# Nanobody design against a Lawsonella winged helix-turn-helix domain-containing protein

Target sequence: MGELLARVRAALRRAGLEQPAETVVETEDGRVQFDVARQVVTCEGERVHLTPHELAMVMFLVRHRGRLVTKKELLRAVWGENYTKENNHLRVYIKQIREKLEVEPSQPQYFVTELGAGYRFVL

Starting nanobody, numbered sequentially along the chain: EVQLVESGGGLVQPGGSLRLSCAASGGSISTNGVGWFRQAPGKEREFVAAINVKFGFTAYADSVKGRFTISADNSKNTAYLQMNSLKPEDTAVYYCAKRRRGDGRDWGQGTLVTVSS

Backbone model:
């Protein structure tokens, strides 16, 4: 039932019929919900614990859904302008996010690497 | 530690079908993700399919989408991989794998699938 409702909402958004109320973003399969206002992530009906950096990263990617977010943009968004050299830590954080939110972390379907450039959140 | 035993491998002609089974013991397949990987001679092990047994969410490698279907029977503590429209490129040792709580996986010993005329 929830999957059907998620598909209907996704279709309405693609058609431009649903007003953008910045409350909850849901993956197309209905598995994961991102409540931007409350800063809460729910997966398979249960709240997921994300560290402050993981949560900030997830919410930034979700806010830019469907678009390439470069490594620099992501680092700046989460650590500010003075943290542009945290590339190795970025990869570790993305790995942890995938472990918590992907069906199969080694084959991500939501948090996709754009090789040599950055990351993309896909519904 | 969960123990995984694969079965169902064999020799099959191109276009044929096989169903692999992965019976688990010492733990439930429903608590963490379970799936299949494969390794062809001289190549790295690659992901094939995974399922979250409790809710039925799945993931597939692009190379098998539409041809392979992963499923599970929680009452038998067993995962399955239905492989249809098999190609020579599908020839590999197929491994069942279950995610541990935390990092890492428990692996089966593998079952050989050969697709050849």
């Amino acid at each position: 039932m929830g999957e059907l409702l998620a598909r209907v909402r996704a279709a309405l958004r693609r058609a431009g019929l649903e007003q953008p109320a910045e409350t909850v973003v849901e993956t197309e399969d209905g598995r994961v919900q991102f409540d931007v206002a409350r800063q809460v992530v729910t997966c398979e009906g249960e709240r997921v614990h994300l560290t402050p950096h993981e949560l900030a990263m997830v919410m930034f990617l979700v806010r830019h859904r469907g678009r390439l977010v470069t490594k620099k943009e992501l680092l700046r968004a989460v650590w500010g302008e003075n943290y542009t050299k945290e590339n190795n830590h970025l990869r570790v954080y993305i790995k942890q996010i995938r472990e918590k939110l992907e069906v199969e972390p080694s084959q991500p379907q939501y948090f996709v690497t754009e090789l040599g450039a950055g990351y993309r959140f896909v519904l | 530690e969960v123990q995984l035993v694969e079965s169902g491998g064999g020799l099959v002609q191109p276009g044929g079908s096989l169903r692999l089974s992965c019976a688990a013991s010492g733990g439930s397949i429903s608590t963490n993700g379970v799936g299949w990987f494969r390794q062809a001679p001289g190549k790295e092990r690659e992901f094939v399919a995974a399922i979250n047994v409790k809710f039925g969410f799945t993931a597939y490698a692009d190379s098998v989408k539409g041809r392979f279907t992963i499923s599970a029977d929680n009452s038998k503590n067993t995962a399955y991989l239905q492989m249809n429209s098999l190609k020579p490129e599908d020839t590999a040792v197929y491994y069942c794998a279950k995610r541990r709580r935390g990092d890492g996986r428990d692996w089966g010993q593998g079952t050989l699938v050969t697709v050849s005329s």

Every structure here, and every gain, loss or tie in binding, was computed rather than measured.

## CDR2 and CDR3 at the target's acidic loops

Round 1 combined N52->H and T58->S in CDR2 with R105->L in CDR3, and predicted affinity fell below that of the starting design. The binder's N52 had hydrogen-bonded to target E44, R105 had formed a salt bridge with target E104, and T58 had only grazed the surface. Leucine cannot form that bridge, but with no reliable model of the variant's complex, the cause stayed open.

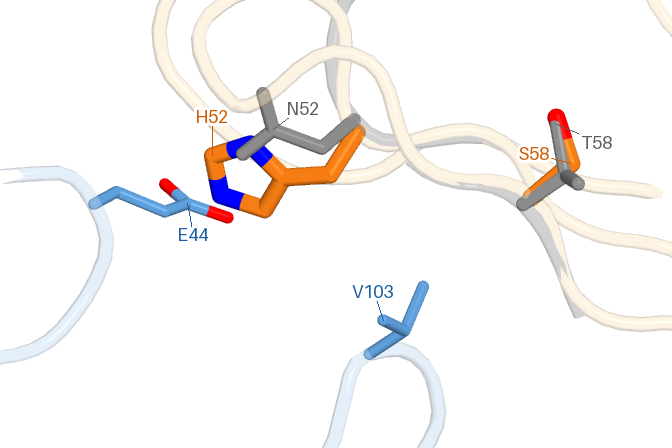
N52->H and T58->S laid onto the earlier pose near target E44 and V103, with old side chains gray, new ones orange and target residues blue. The close-ups each come from a single predicted structure, whose polar contacts are dashed; the description keeps to bonds found in a majority of the models.

In round 2, the F57->Y variant was predicted to bind less favorably than the starting design. The CDR2 phenylalanine had packed against target D29, R31 and E44. Tyrosine could not be placed with confidence; perhaps its hydroxyl lacked room.

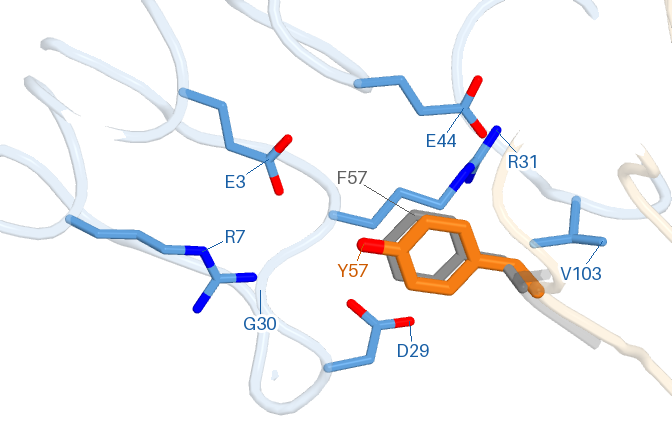
F57->Y with target D29, R31, E44 and V103.

Round 3's N52->G, R99->S and R105->S likely made a looser binder in the modelled complex. In CDR3, R99 had bridged to target E99, hydrogen-bonded to its backbone and packed on P105. No convincing pose emerged, plausibly because side chains serving three target glutamates had been trimmed at once.

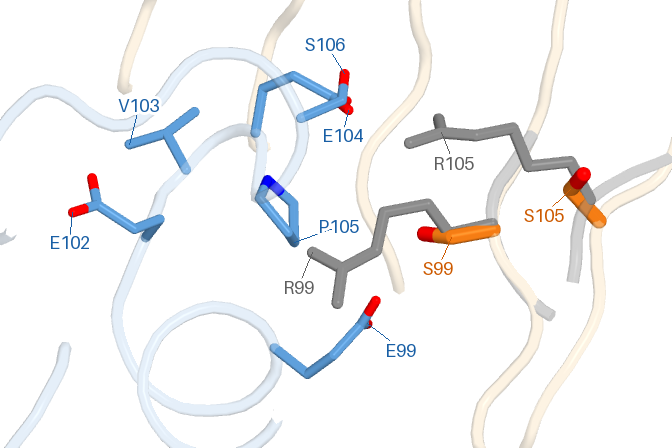
R99->S and R105->S laid onto the earlier pose near target E99, E104 and P105.

Round 4 paired A59->D in CDR2 with R99->K, and computed affinity dropped. Aspartate put a charge where alanine had packed on the target's hydrophobic V103, while lysine kept arginine's charge but offered fewer hydrogen-bond donors. Either could have hurt, and the pose was too uncertain to tell.

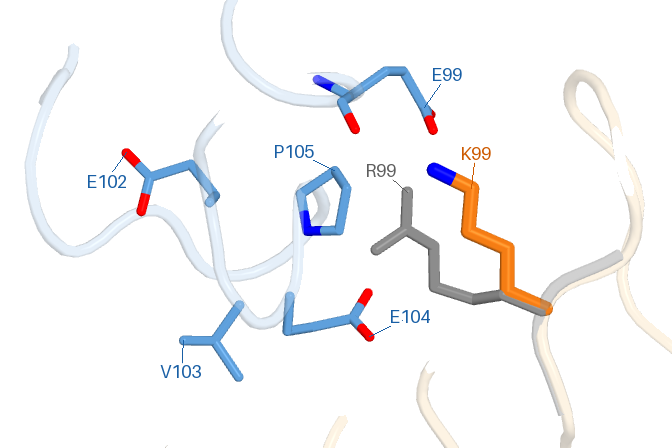
R99->K laid onto the earlier pose near target E99, E102, V103 and P105.

## CDR2 beside target E44 and V103

In round 5, the F55->W variant was predicted to bind about as favorably as the starting design, which was retained. F55 had rested on target E44. The position may tolerate a larger ring, although the tryptophan's contacts could not be established.

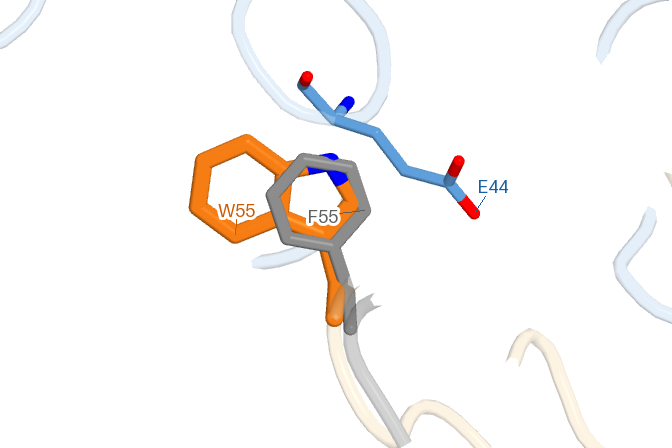
F55->W beside target E44.

Round 6's N52->F was expected to loosen binding and left no dependable pose. A phenyl ring cannot donate asparagine's hydrogen bond to target E44, so this single mutation suggested that the site prefers something small and polar.

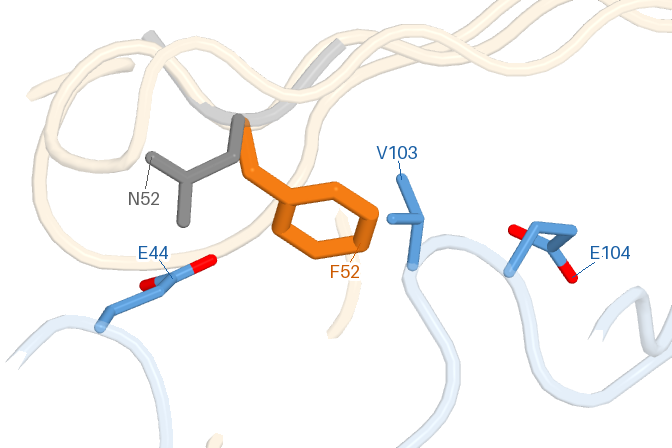
N52->F laid onto the earlier pose near target E44, V103 and E104.

With F57->I in round 7, predicted affinity improved. Isoleucine kept the packing on target D29 and R31 and exchanged E44 for V103, a natural partner for an aliphatic side chain. Its compact shape may have let CDR2 settle better: the binder's N52 now reached target V103, F55 reached G30, and the N32 backbone hydrogen-bonded to E44.

Binder A59 lost its packing on V103. At target E99, the salt bridge from binder R99 disappeared, but so did the close approach of the binder's like-charged D103. This became the best design so far.

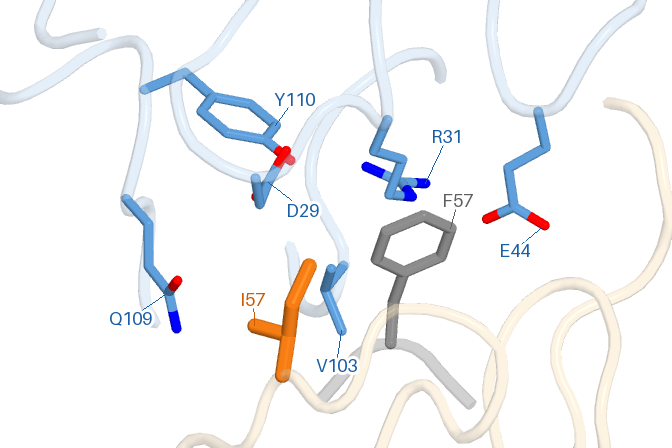
F57->I with target D29, R31, E44 and V103.

## The target segment from E99 to Q109

In round 8, the variant with N52->V, R99->E and G102->V was predicted to bind far less favorably than the best design so far. Binder R99 had been hydrogen-bonding to the backbone of target E99, E102 and V103, and a glutamate would face those carbonyls with a negative charge and no donors. Valine at 52 could not bond to target E44, and valine at 102 added bulk where CDR3 skimmed target E99 and K100. Without a trustworthy pose, these effects could not be separated.

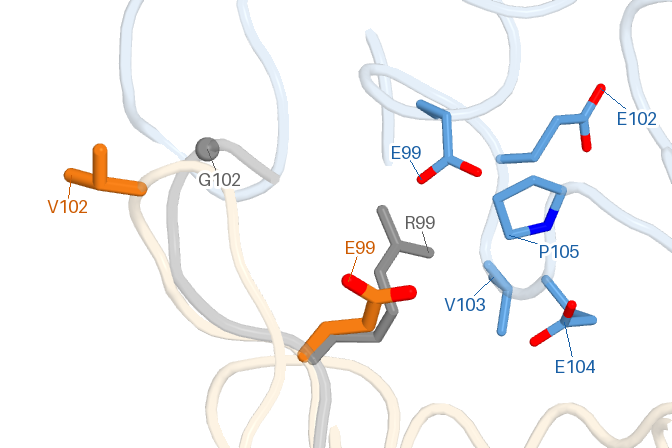
R99->E and G102->V laid onto the earlier pose near target E99, E102, V103 and P105.

Round 9's A59->V tightened the modelled binding and was carried forward. Alanine had only brushed target E104, Q107 and Q109, whereas valine packed on V103, E104 and Q107, apparently filling a small gap. Binder R99 regained its bridge to target E99, with D103 again uncomfortably close. The gain came despite losing the binder's backbone bonds from N32 to target E44 and from T58 to Q109, along with R101's packing on E46.

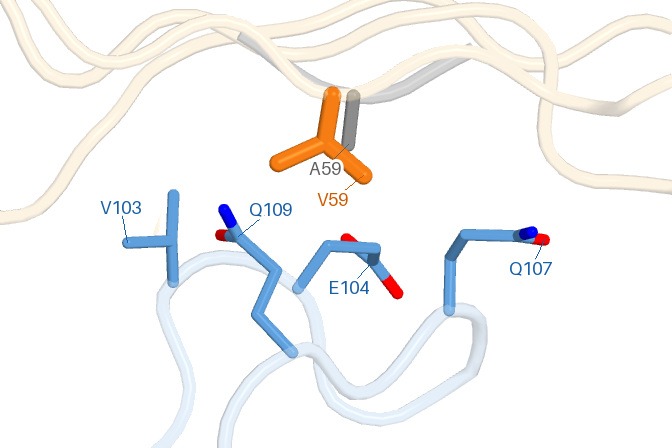
A59->V with target V103, E104, Q107 and Q109.

Under R105->D in round 10, computed affinity diminished. Arginine had paired with target E104; aspartate, probably repelled, made no lasting contact. Binder R99 took over the bridge to E104 but gave up its bridge to target E99 and its bonds to the E99 and E102 backbone. Binder R101 also came near the target's like-charged R31.

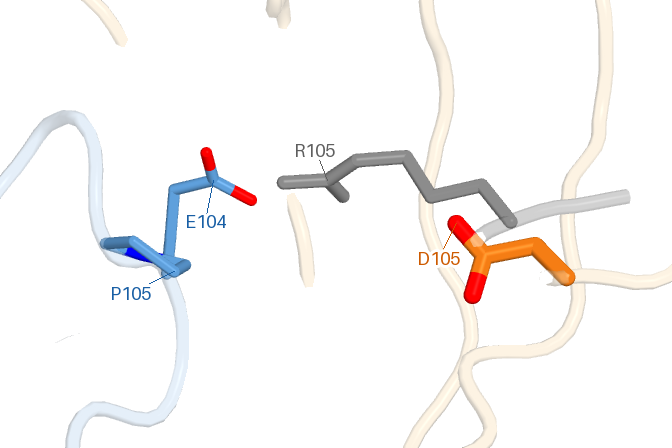
R105->D near target E104 and P105.

## CDR2 and CDR3 from target R31 to E104

In round 11, the variant with N52->R, F55->S and V59->A was predicted to bind far less favorably and could not be positioned reliably. Returning to alanine undid an earlier gain, and serine removed a ring that had covered target G30, R31 and E44. Arginine complements E44 in charge but may have been too long for asparagine's place.

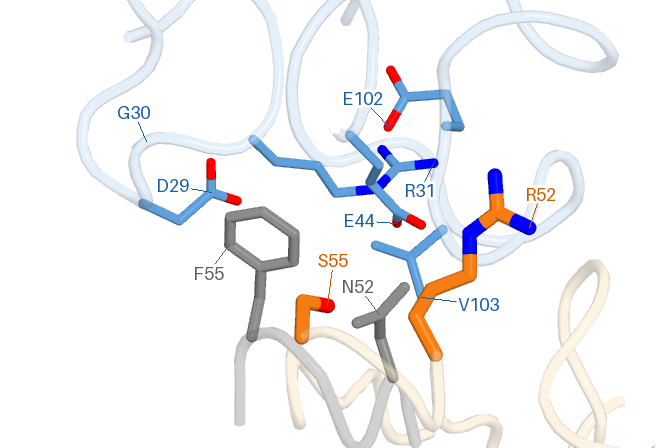
N52->R and F55->S with target G30, R31, E44 and V103.

Round 12's R105->K left the expected binding neither tighter nor looser, and was not adopted. The salt bridge to target E104 faded to a glancing contact. Given the aspartate result, a nearby positive charge may matter more than an exact pairing.

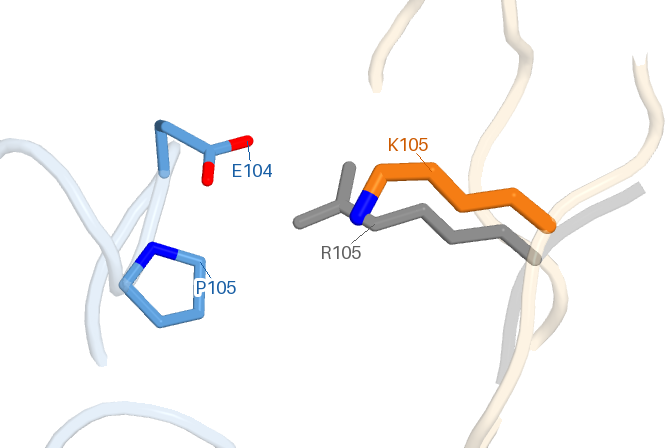
R105->K near target E104 and P105.

With V59->W in round 13, predicted affinity fell steeply. Valine had fitted against target V103, E104 and Q107, and no credible pose was found for tryptophan. The space was probably too small for an indole.

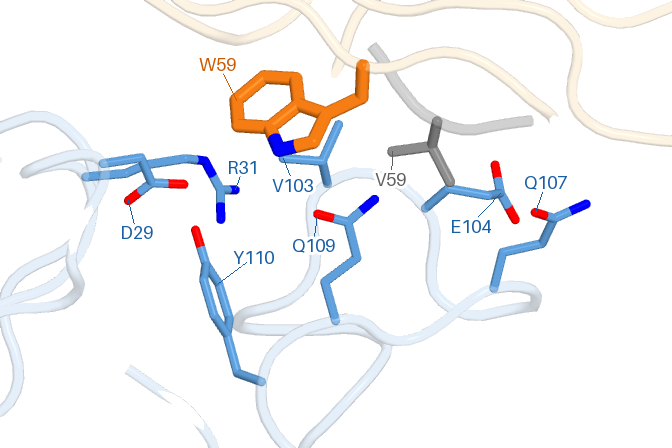
V59->W with target V103, E104, Q107 and Q109.

## CDR1 and its neighbors around target V103

In round 14, the variant with G33->T in CDR1 and R105->K was predicted to bind more favorably, and both mutations were kept. Glycine had made no steady contact, while threonine packed on target V103. Lysine again only grazed target E104, and binder D103 no longer crowded target E99. Since lysine alone had been neutral in the same background, threonine probably supplied the gain.

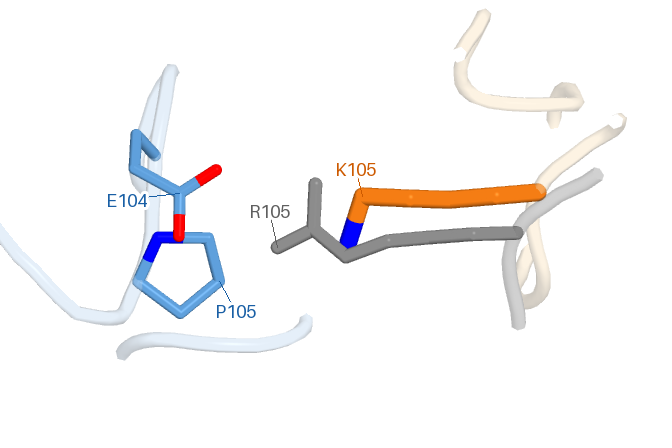
R105->K in round 14, beside target E104 and P105.

Round 15's V59->S was expected to weaken binding. Valine's packing on target V103 and Q107 gave way to faint contacts with Q107 and Q109, and binder D103 returned toward target E99. Serine seemed too small and polar to cover V103.

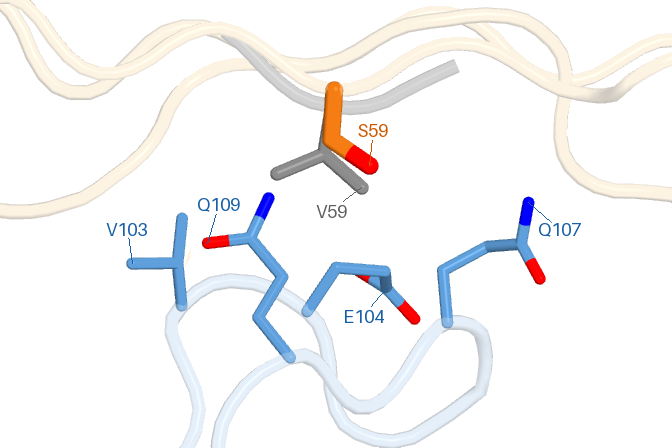
V59->S with target V103, E104, Q107 and Q109.

Round 16 brought N32->Y, N52->S and F55->L, and predicted affinity rose above that of the best design so far, so all three were kept. Serine preserved the hydrogen bond to target E44, and leucine still packed on R31 and E44, though not G30. In CDR1, asparagine's slight contact with E44 was replaced by a tyrosine with no steady partner, and binder I57 lost its packing on target V103. These contacts did not explain the improvement, and no one mutation could be credited.

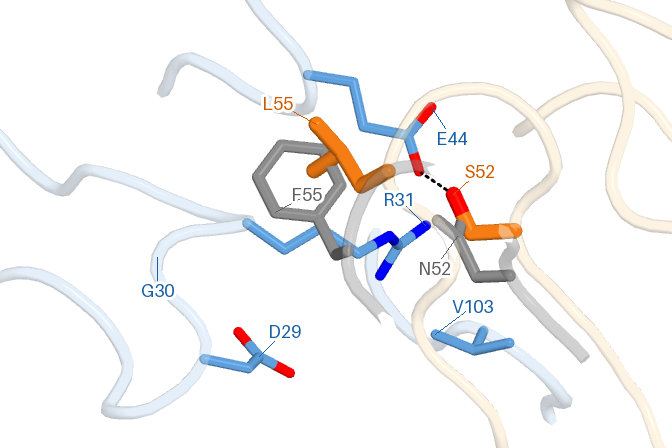
F55->L and N52->S with target G30, R31, E44 and V103.

## The whole interface

The round 16 design was the best overall, with a confidently modelled interface and far better predicted binding than the start. It carried N32->Y, G33->T, N52->S, F55->L, F57->I, A59->V and R105->K.

Final nanobody: EVQLVESGGGLVQPGGSLRLSCAASGGSISTYTVGWFRQAPGKEREFVAAISVKLGITVYADSVKGRFTISADNSKNTAYLQMNSLKPEDTAVYYCAKRRRGDGKDWGQGTLVTVSS

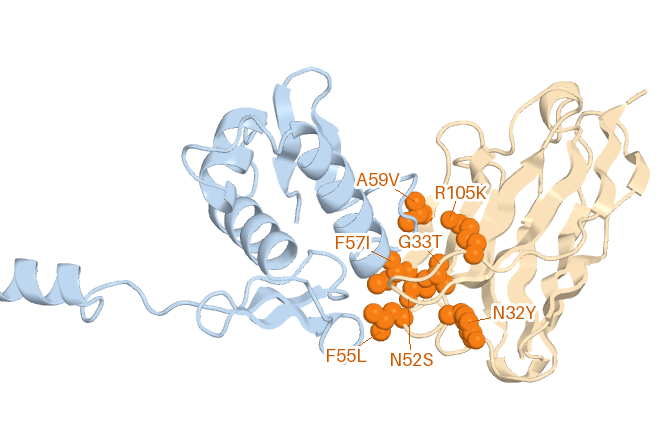
The final complex, with the target pale blue, the binder pale orange and side chains that differ from the start as orange spheres.

The predictions favored modest, snug side chains around target V103: threonine at binder position 33 and valine at 59, where alanine and serine seemed too small and tryptophan too large. Isoleucine at 57, against target D29 and R31, did better than phenylalanine or tyrosine. A sizeable hydrophobic residue at 55 covered target R31 and E44, while framework F37 and F47 packed on E104, with F47 also reaching Q107.

At target E44, they favored a small hydrogen-bond donor, asparagine or serine, at binder position 52. In the final model, binder K54 also bonded to the E44 backbone, and R101 bridged to target E44 and E46.

The target's acidic surface suited a positive CDR3. Binder R99 bonded to the backbone of target E99, E102 and V103, and every variant replacing it fared worse, although each carried other mutations. Binder G102 made a backbone-to-backbone bond with target E99. Arginine or lysine served at binder 105, with lysine bridging to target E104 in the final model. The predictions argued against acidic residues facing these glutamates and against large rings at binder positions 52 and 59.